# Side-chain swaps in a minibinder against ApaG

The target is the protein ApaG from Burkholderiales.

Target sequence: MQHPTLHVDVHTHYLPHQSSPAQSQYRFAYTVRITNQGAQAAQIIARHWWIEDANNRTEQVRGLGIVGEQPLLEPGETYEYTSGCALQTPQGQMRGHYLCVTDEGDVFECAIAPFEFNTTAQDNVAEIHSPNQEARVLH

Starting minibinder sequence: MTLKEEGLEIIDEIIALLIYLGDKRKEPYLEFLKFVVEETEGDISETMFSIIKRIYRKVVKLVEAQ

The two are predicted to dock like this:
Amino acid sequence: MQHPTLHVDVHTHYLPHQSSPAQSQYRFAYTVRITNQGAQAAQIIARHWWIEDANNRTEQVRGLGIVGEQPLLEPGETYEYTSGCALQTPQGQMRGHYLCVTDEGDVFECAIAPFEFNTTAQDNVAEIHSPNQEARVLH
Amino acid sequence: MTLKEEGLEIIDEIIALLIYLGDKRKEPYLEFLKFVVEETEGDISETMFSIIKRIYRKVVKLVEAQ
């Protein structure tokens, strides 16, 4: 199958200074790296997320763009961004997909396997911030 | 004609061609177009307009290959 191949890695970390555990407020950042491993340019045009906390409360987030952009990724190109997530529990899970289109007009979904938030997660970014991406907290 | 008006006309054309095409390949395109219309409330950016035109060209090719 020669579907466009977007590889997605997600790294999360807890934001203690933006959280209030006594008020059941836990804030996390997640950094997404998307690499076009296919032979066609692909454009990310929308996202759809499901966010579930440890009490099985689920929230959906959908919208055009990712952090206000609709990046076109050439073969081999990587796009990185950071966004935020607020939970009422110290643990939770997020999953979803991006809606994408190739340079030839083929529409496809890029599925994102579930990834976890927890307050004990180590900051594993060793922190690579793309200088061309705005680091921000959304949600 | 505005970008919004032109974009919506192209979307209508895409939908008509997909109905003519009449197979399950149309479903991802229809989902995308519905999402665009709902999320923009019919206001269409230059970037989205370019995407819509790219999709239009693809759907025309699918119909022509039939």
């Amino acid at each position: 199958m020669q579907h466009p191949t977007l590889h997605v890695d997600v790294h999360t970390h807890y934001l203690p200074h933006q959280s209030s555990p006594a008020q059941s407020q836990y804030r996390f950042a997640y950094t997404v790296r998307i690499t076009n491993q296919g032979a066609q340019a692909a454009q990310i045009i929308a996202r759809h997320w499901w966010i579930e906390d440890a009490n099985n409360r689920t929230e959906q987030v959908r919208g055009l763009g990712i952090v206000g952009e609709q990046p076109l990724l050439e073969p081999g190109e990587t796009y990185e961004y950071t966004s935020g997530c607020a939970l009422q529990t110290p643990q939770g899970q997020m999953r979803g997909h991006y809606l994408c289109v190739t340079d030839e007009g083929d529409v496809f979904e890029c599925a994102i396997a579930p990834f976890e938030f927890n307050t004990t997660a180590q900051d594993n970014v060793a922190e690579i911030h793309s200088p061309n991406q705005e680091a921000r907290v959304l949600h | 004609m505005t970008l919004k008006e032109e974009g919506l006309e192209i979307i209508d054309e895409i939908i008509a061609l997909l109905i003519y095409l009449g197979d399950k390949r149309k479903e991802p395109y229809l989902e995308f177009l519905k999402f665009v219309v709902e999320e923009t409330e019919g206001d269409i950016s230059e970037t989205m307009f370019s995407i819509i035109k790219r999709i239009y060209r693809k759907v025309v090719k699918l119909v022509e290959a039939q």

All structures and binding outcomes described here come from computation, and none has been measured.

## The acidic patch and the middle of helix 2

The first mutant, K58R in helix 3 of the binder, is predicted to bind far better than the starting design. The lysine lies against target E104 and G105 and forms a salt bridge with D106. Arginine keeps these contacts and also packs against D106, possibly because its broad guanidinium group covers more of this acidic patch. Nearby, binder P28 reaches target F108, while binder Y29 moves its hydrogen bond from the backbone of target G105 to that of V107, so the benefit may be partly indirect. This mutant becomes the parent sequence, the design on which further swaps are made and against which they are judged.

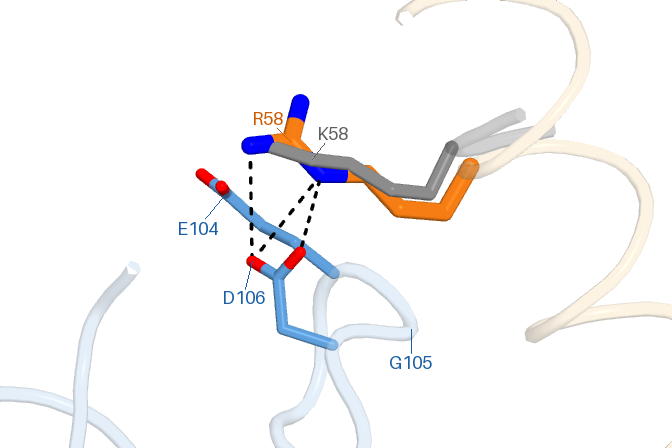
K58R beside target E104, G105 and D106, with the old side chain in gray, the new one in orange and target residues in blue. Throughout, dashed lines are the polar contacts of just the one model drawn; the description keeps to bonds found in a majority of the models.

With F35D, in helix 2, computed binding goes up. The phenylalanine covers target A46, H48, R62, G63, L64 and L99, whereas the aspartate only grazes R62. Giving up so much packing would ordinarily be costly, but the binder settles into a different position. Its F32 and V36 now cover that surface, its Y29 reaches target L99, and its K26 gains a salt bridge with target D106 and contact with V107. The improvement probably owes more to this rearrangement than to any contact of the aspartate. F35D joins K58R in the parent sequence.

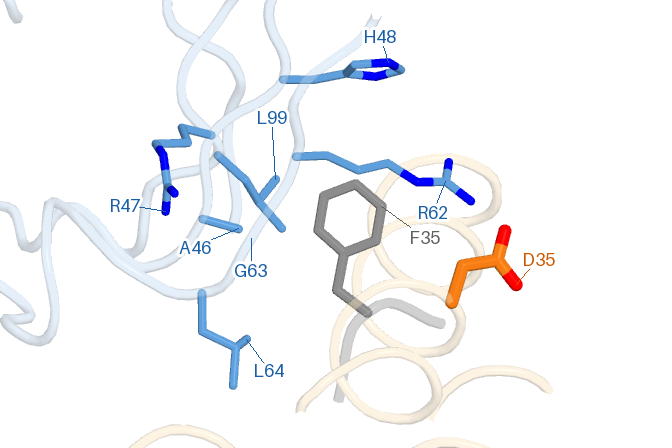
F35D with target A46, R47, H48, R62, G63, L64 and L99.

## Around target Q70 and L64

S45A, in the binder loop before helix 3, leaves predicted binding about the same. The serine only brushes target Q70, and the alanine has no lasting contact. Binder T47 and M48 pick up interactions with Q70, to no evident advantage, and the swap is not kept.

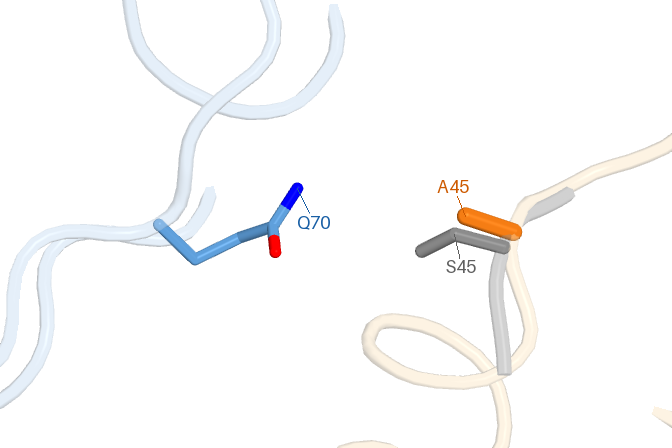
S45A near target Q70.

The helix 2 mutant V37Y is likewise predicted to bind about as well as the parent sequence. Valine rests against target L64, which the larger tyrosine hardly meets, and binder M48 loses contact with target I45. Close packing from position 37 therefore seems dispensable. Valine stays.

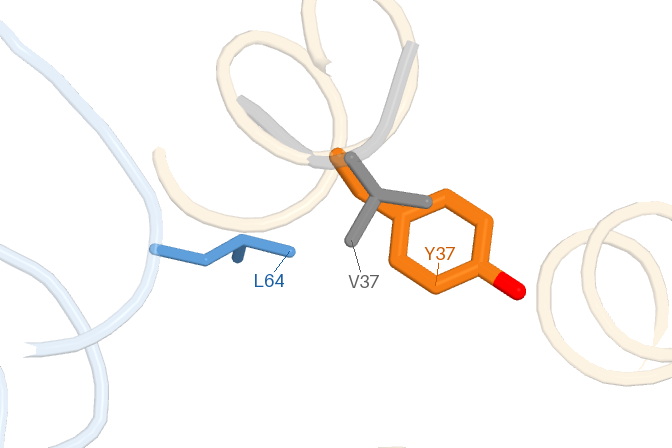
V37Y beside target L64.

At the same position, V37S gives a poorer predicted binder and is set aside. Serine loses target L64 and the binder shifts: its E31 engages target H48 and R62, while its K26 leaves target D106 and V107 and its Y29 leaves L99. Since tyrosine is tolerated, the position may need some nonpolar bulk to keep the helix seated, which a small polar side chain cannot supply.

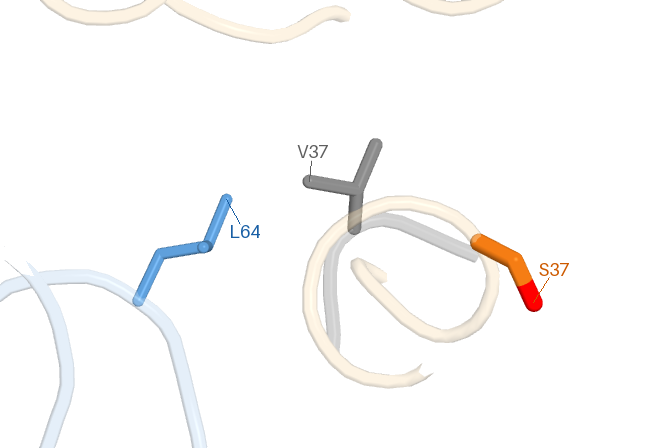
V37S beside target L64.

## The hydrophobic strand surface and its polar rim

Computed binding holds steady with Y29H in helix 2. Histidine lies against the same target residues as tyrosine, namely L99, V107, F108 and E109. A smaller aromatic ring appears sufficient for this strand surface, with no need for the phenolic hydroxyl. The parent sequence keeps Y29.

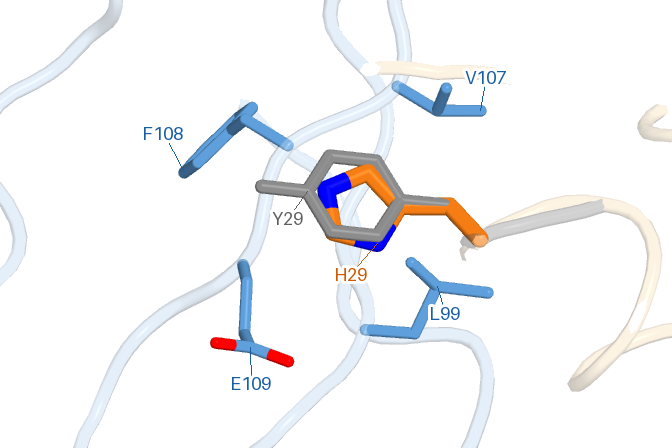
Y29H with target L99, V107, F108 and E109.

One helical turn along, L33F makes no appreciable difference to predicted binding. Phenylalanine preserves the leucine's contacts with target I45 and L99 and adds L64, while binder M48 trades target I45 for Q70. The ring seems to redistribute the hydrophobic packing without improving it, and leucine is retained.

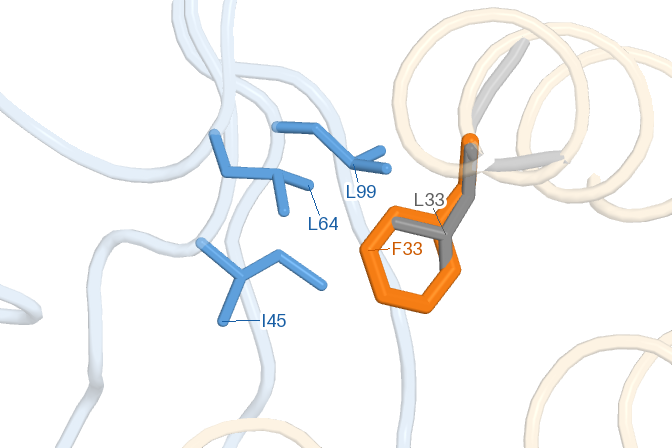
L33F among target I45, L64 and L99.

T47E, in helix 3, is neither a better nor a poorer predicted binder. Threonine skims target Q43 and Q70, whereas glutamate forms a hydrogen bond with Q43. Such a bond at the rim may gain little because both partners could otherwise bond to water. The swap is not carried forward.

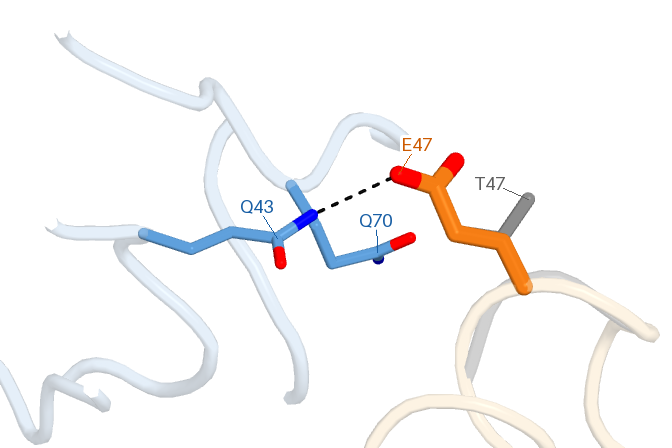
T47E with target Q43 and Q70.

The reversion R58K leaves computed binding essentially level. Lysine now makes the same contacts as arginine, lying against target E104, G105 and D106 and forming the salt bridge with D106, although binder K26 slips off target V107. The large earlier advantage of arginine thus appears to depend on context, and may have faded when F35D repositioned the binder. R58 remains in the parent sequence.

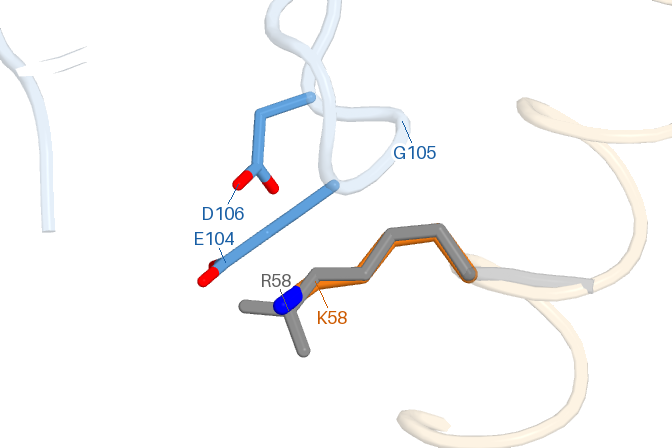
R58K beside target E104, G105 and D106.

## Facing target V107

L30W, in helix 2, is predicted to impair binding severely. Tryptophan still contacts target V107, as leucine does, but its neighbours suffer. Binder K26 loses both its salt bridge with target D106 and its contact with V107, and binder L33 parts from target I45. The indole is probably too large to fit without displacing the surrounding side chains, and the swap is dropped.

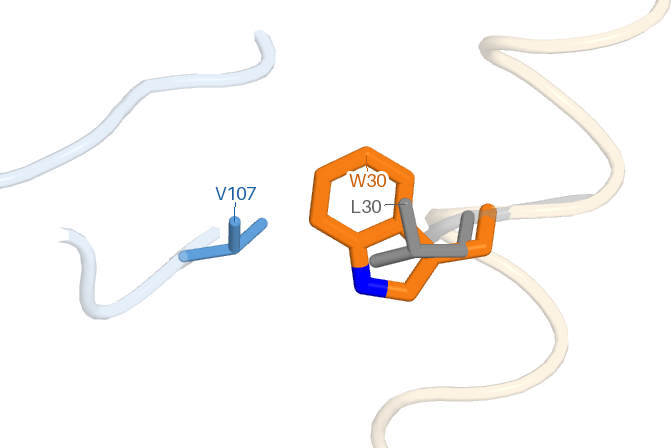
L30W against target V107.

The helix 3 mutant I55F is a far poorer predicted binder. Isoleucine sits on target V101 and V107, and phenylalanine touches both and extends to I45. However, binder L30 loses target V107, binder L33 loses target L99, and binder R54 loses its hydrogen bond to the backbone of target T102. The ring may act as a wedge, gaining a contact for itself while loosening both helices. I55 is kept.

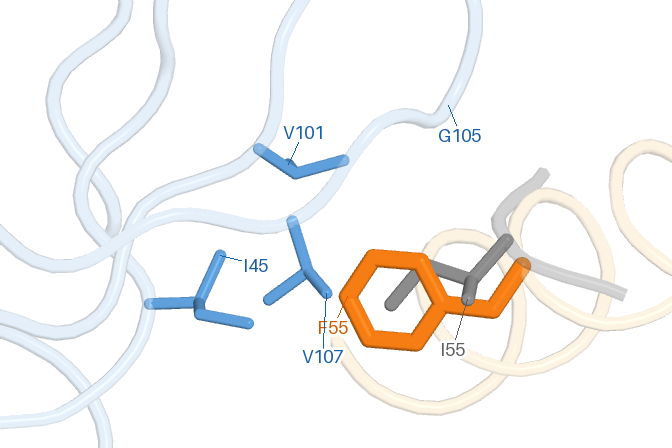
I55F with target I45, V101, G105 and V107.

## The target strand from R62 to L64

Computed binding goes down sharply with T40V, in the loop after helix 2. Threonine lies against target L64, but valine, despite its similar size, holds no stable contact. The binder shifts, bringing its P28 onto target V107 and F108 while its K26 leaves D106 and V107 and its Y29 leaves L99. The threonine hydroxyl may help to shape the end of the helix, though the interface contacts do not establish this. The parent sequence is unchanged.

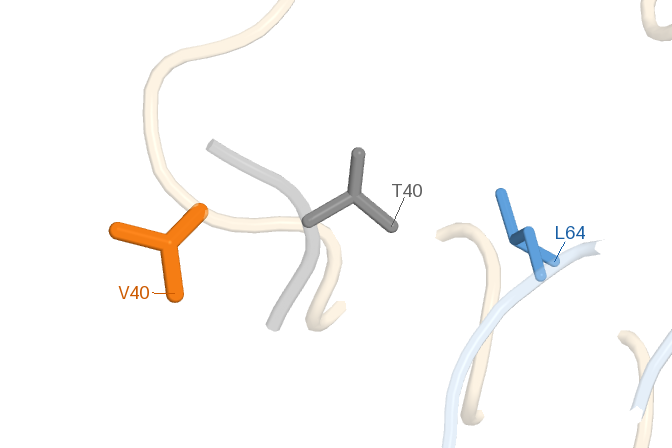
T40V near target L64.

E39D, at the adjacent position in helix 2, has little effect on predicted binding. Both side chains form a salt bridge with target R62, whose long, flexible side chain can presumably meet a carboxylate at either distance. Glutamate stays.

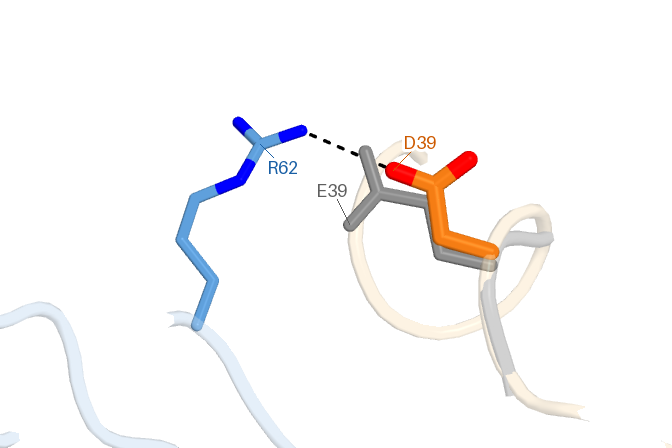
E39D opposite target R62.

## The V101–V107 hairpin and the periphery

I55Y, in helix 3, is predicted to bind far worse and is discarded. Tyrosine keeps target V107 but abandons V101, lying instead along G105 and D106. Binder R58 gains a hydrogen bond to the backbone of target E104, yet binder L30 loses target V107, and binder R54 loses its hold on target Q43 and E104. Taken with I55F, this suggests that the space over the two valines suits a compact aliphatic side chain and cannot readily accept an aromatic ring.

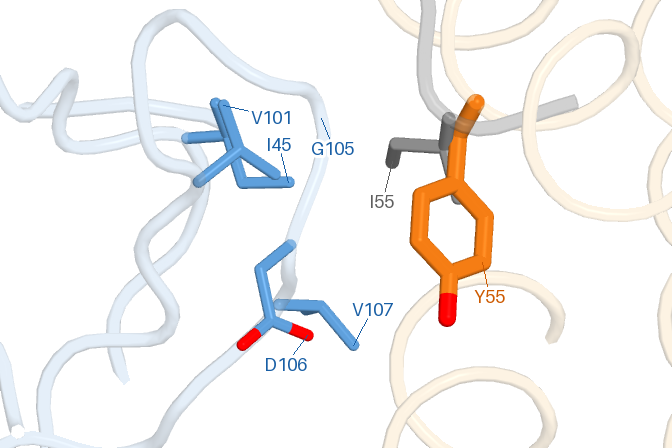
I55Y with target I45, V101, G105, D106 and V107.

The charge reversal R25E, in the loop before helix 2, leaves computed binding much as it was. Arginine makes only glancing contact with target M1, and glutamate has no persistent partner. The salt bridge from binder K26 to target D106 also disappears, which suggests that its loss alone does not account for the poorer mutants above. The swap is not adopted.

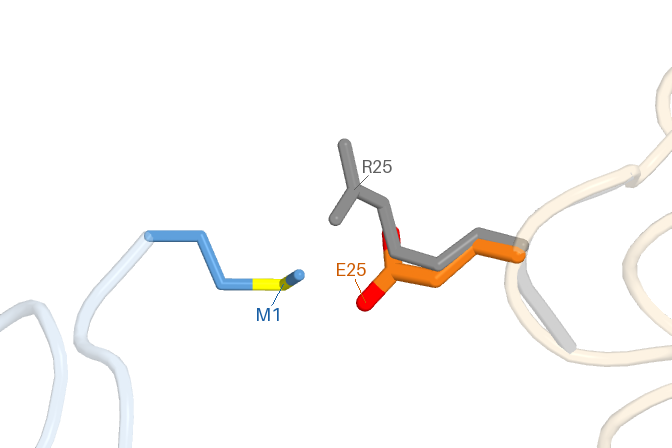
R25E near target M1.

L30I, in helix 2, is predicted to impair binding. Unlike leucine, isoleucine fails to stay on target V107. The binder moves so that its P28 meets target V107, F108 and E109, while its K26 and Y29 lose the same contacts as in V37S and T40V. Because the two side chains are isomers, shape appears to matter here as well as the size limit suggested by tryptophan. Leucine is retained.

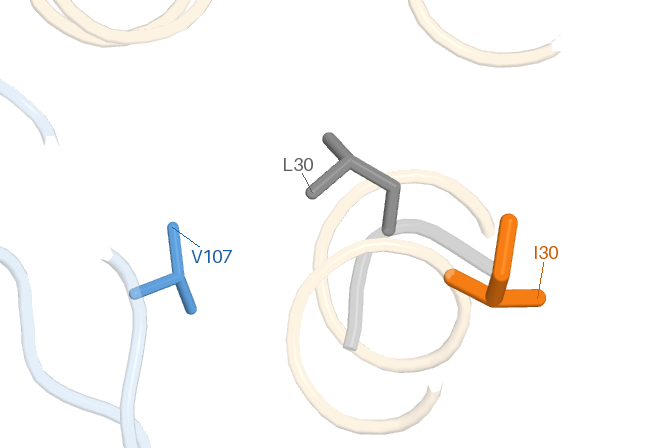
L30I beside target V107.

Predicted binding is essentially unaffected by F49L in helix 3. Neither side chain has a sustained contact with the target, which probably explains the tolerance, and the only gain is a contact between binder M48 and target Q70. The parent sequence keeps F49.

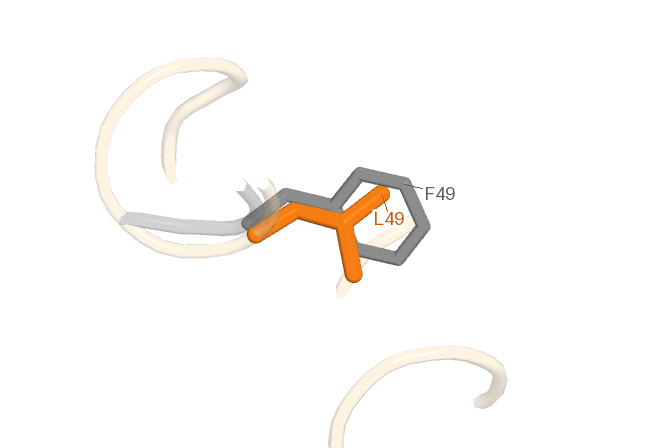
F49L, with no target residue close enough to be drawn.

R54Q, also in helix 3, yields a comparable predicted binder. Arginine forms hydrogen bonds with target Q43 and the backbone of T102 and stretches along D103, E104 and G105. The shorter glutamine bonds to the backbone of D103 and rests on G105. A positive charge thus seems unnecessary even beside this acidic turn, perhaps because a neutral side chain can still engage the backbone. The swap is not kept.

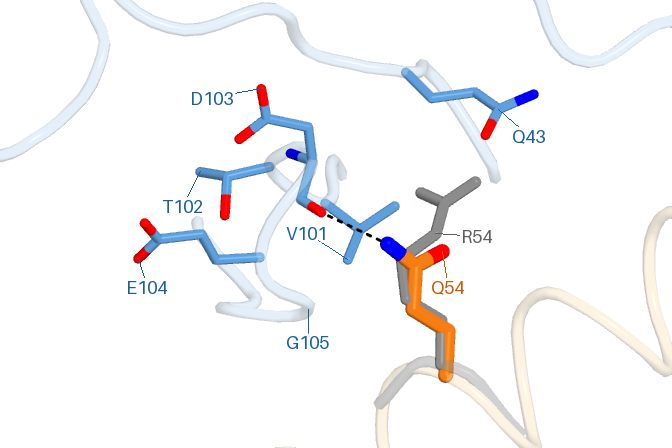
R54Q with target Q43, V101, T102, D103, E104 and G105.

## The interface as a whole

The best design overall carries K58R and F35D. It is predicted to bind far better than the starting design, and its interface is modelled with confidence.

Final sequence: MTLKEEGLEIIDEIIALLIYLGDKRKEPYLEFLKDVVEETEGDISETMFSIIKRIYRRVVKLVEAQ

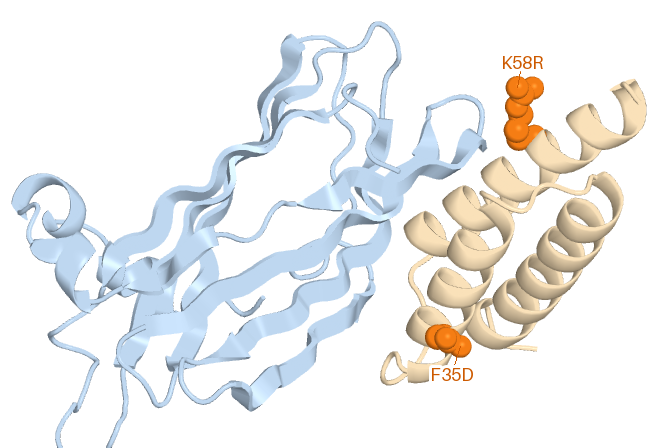
The final complex, with the target in pale blue, the binder in pale orange and the side chains changed by F35D and K58R as orange spheres.

The predictions favor a binder that lays closely fitted nonpolar side chains across target I45, L64, L99, V101 and V107. Among the positions tested, the most demanding are binder L30 on target V107, binder I55 on target V101 and V107, and binder T40 beside target L64. There is more freedom at binder position 29 (tyrosine or histidine), 33 (leucine or phenylalanine) and 37 (valine or tyrosine). Binder F32, V36, M48 and I51 complete the modelled packing, although no swap tests them. At position 35, aspartate is favored over phenylalanine, apparently because it allows helix 2 to sit differently.

Around this core, the favored designs have an acid at binder position 39 facing target R62, a hydrogen-bond donor at 54 for the backbone of the target's turn, and a basic residue at 58 facing target D106. Arginine is the safer choice at 58, though lysine serves about equally once D35 is present. Extra contacts with target Q43 or Q70 bring no clear predicted gain. The predictions argue against aromatic rings at 55, tryptophan or isoleucine at 30, serine at 37 and valine at 40, each of which disturbs contacts beyond its own position.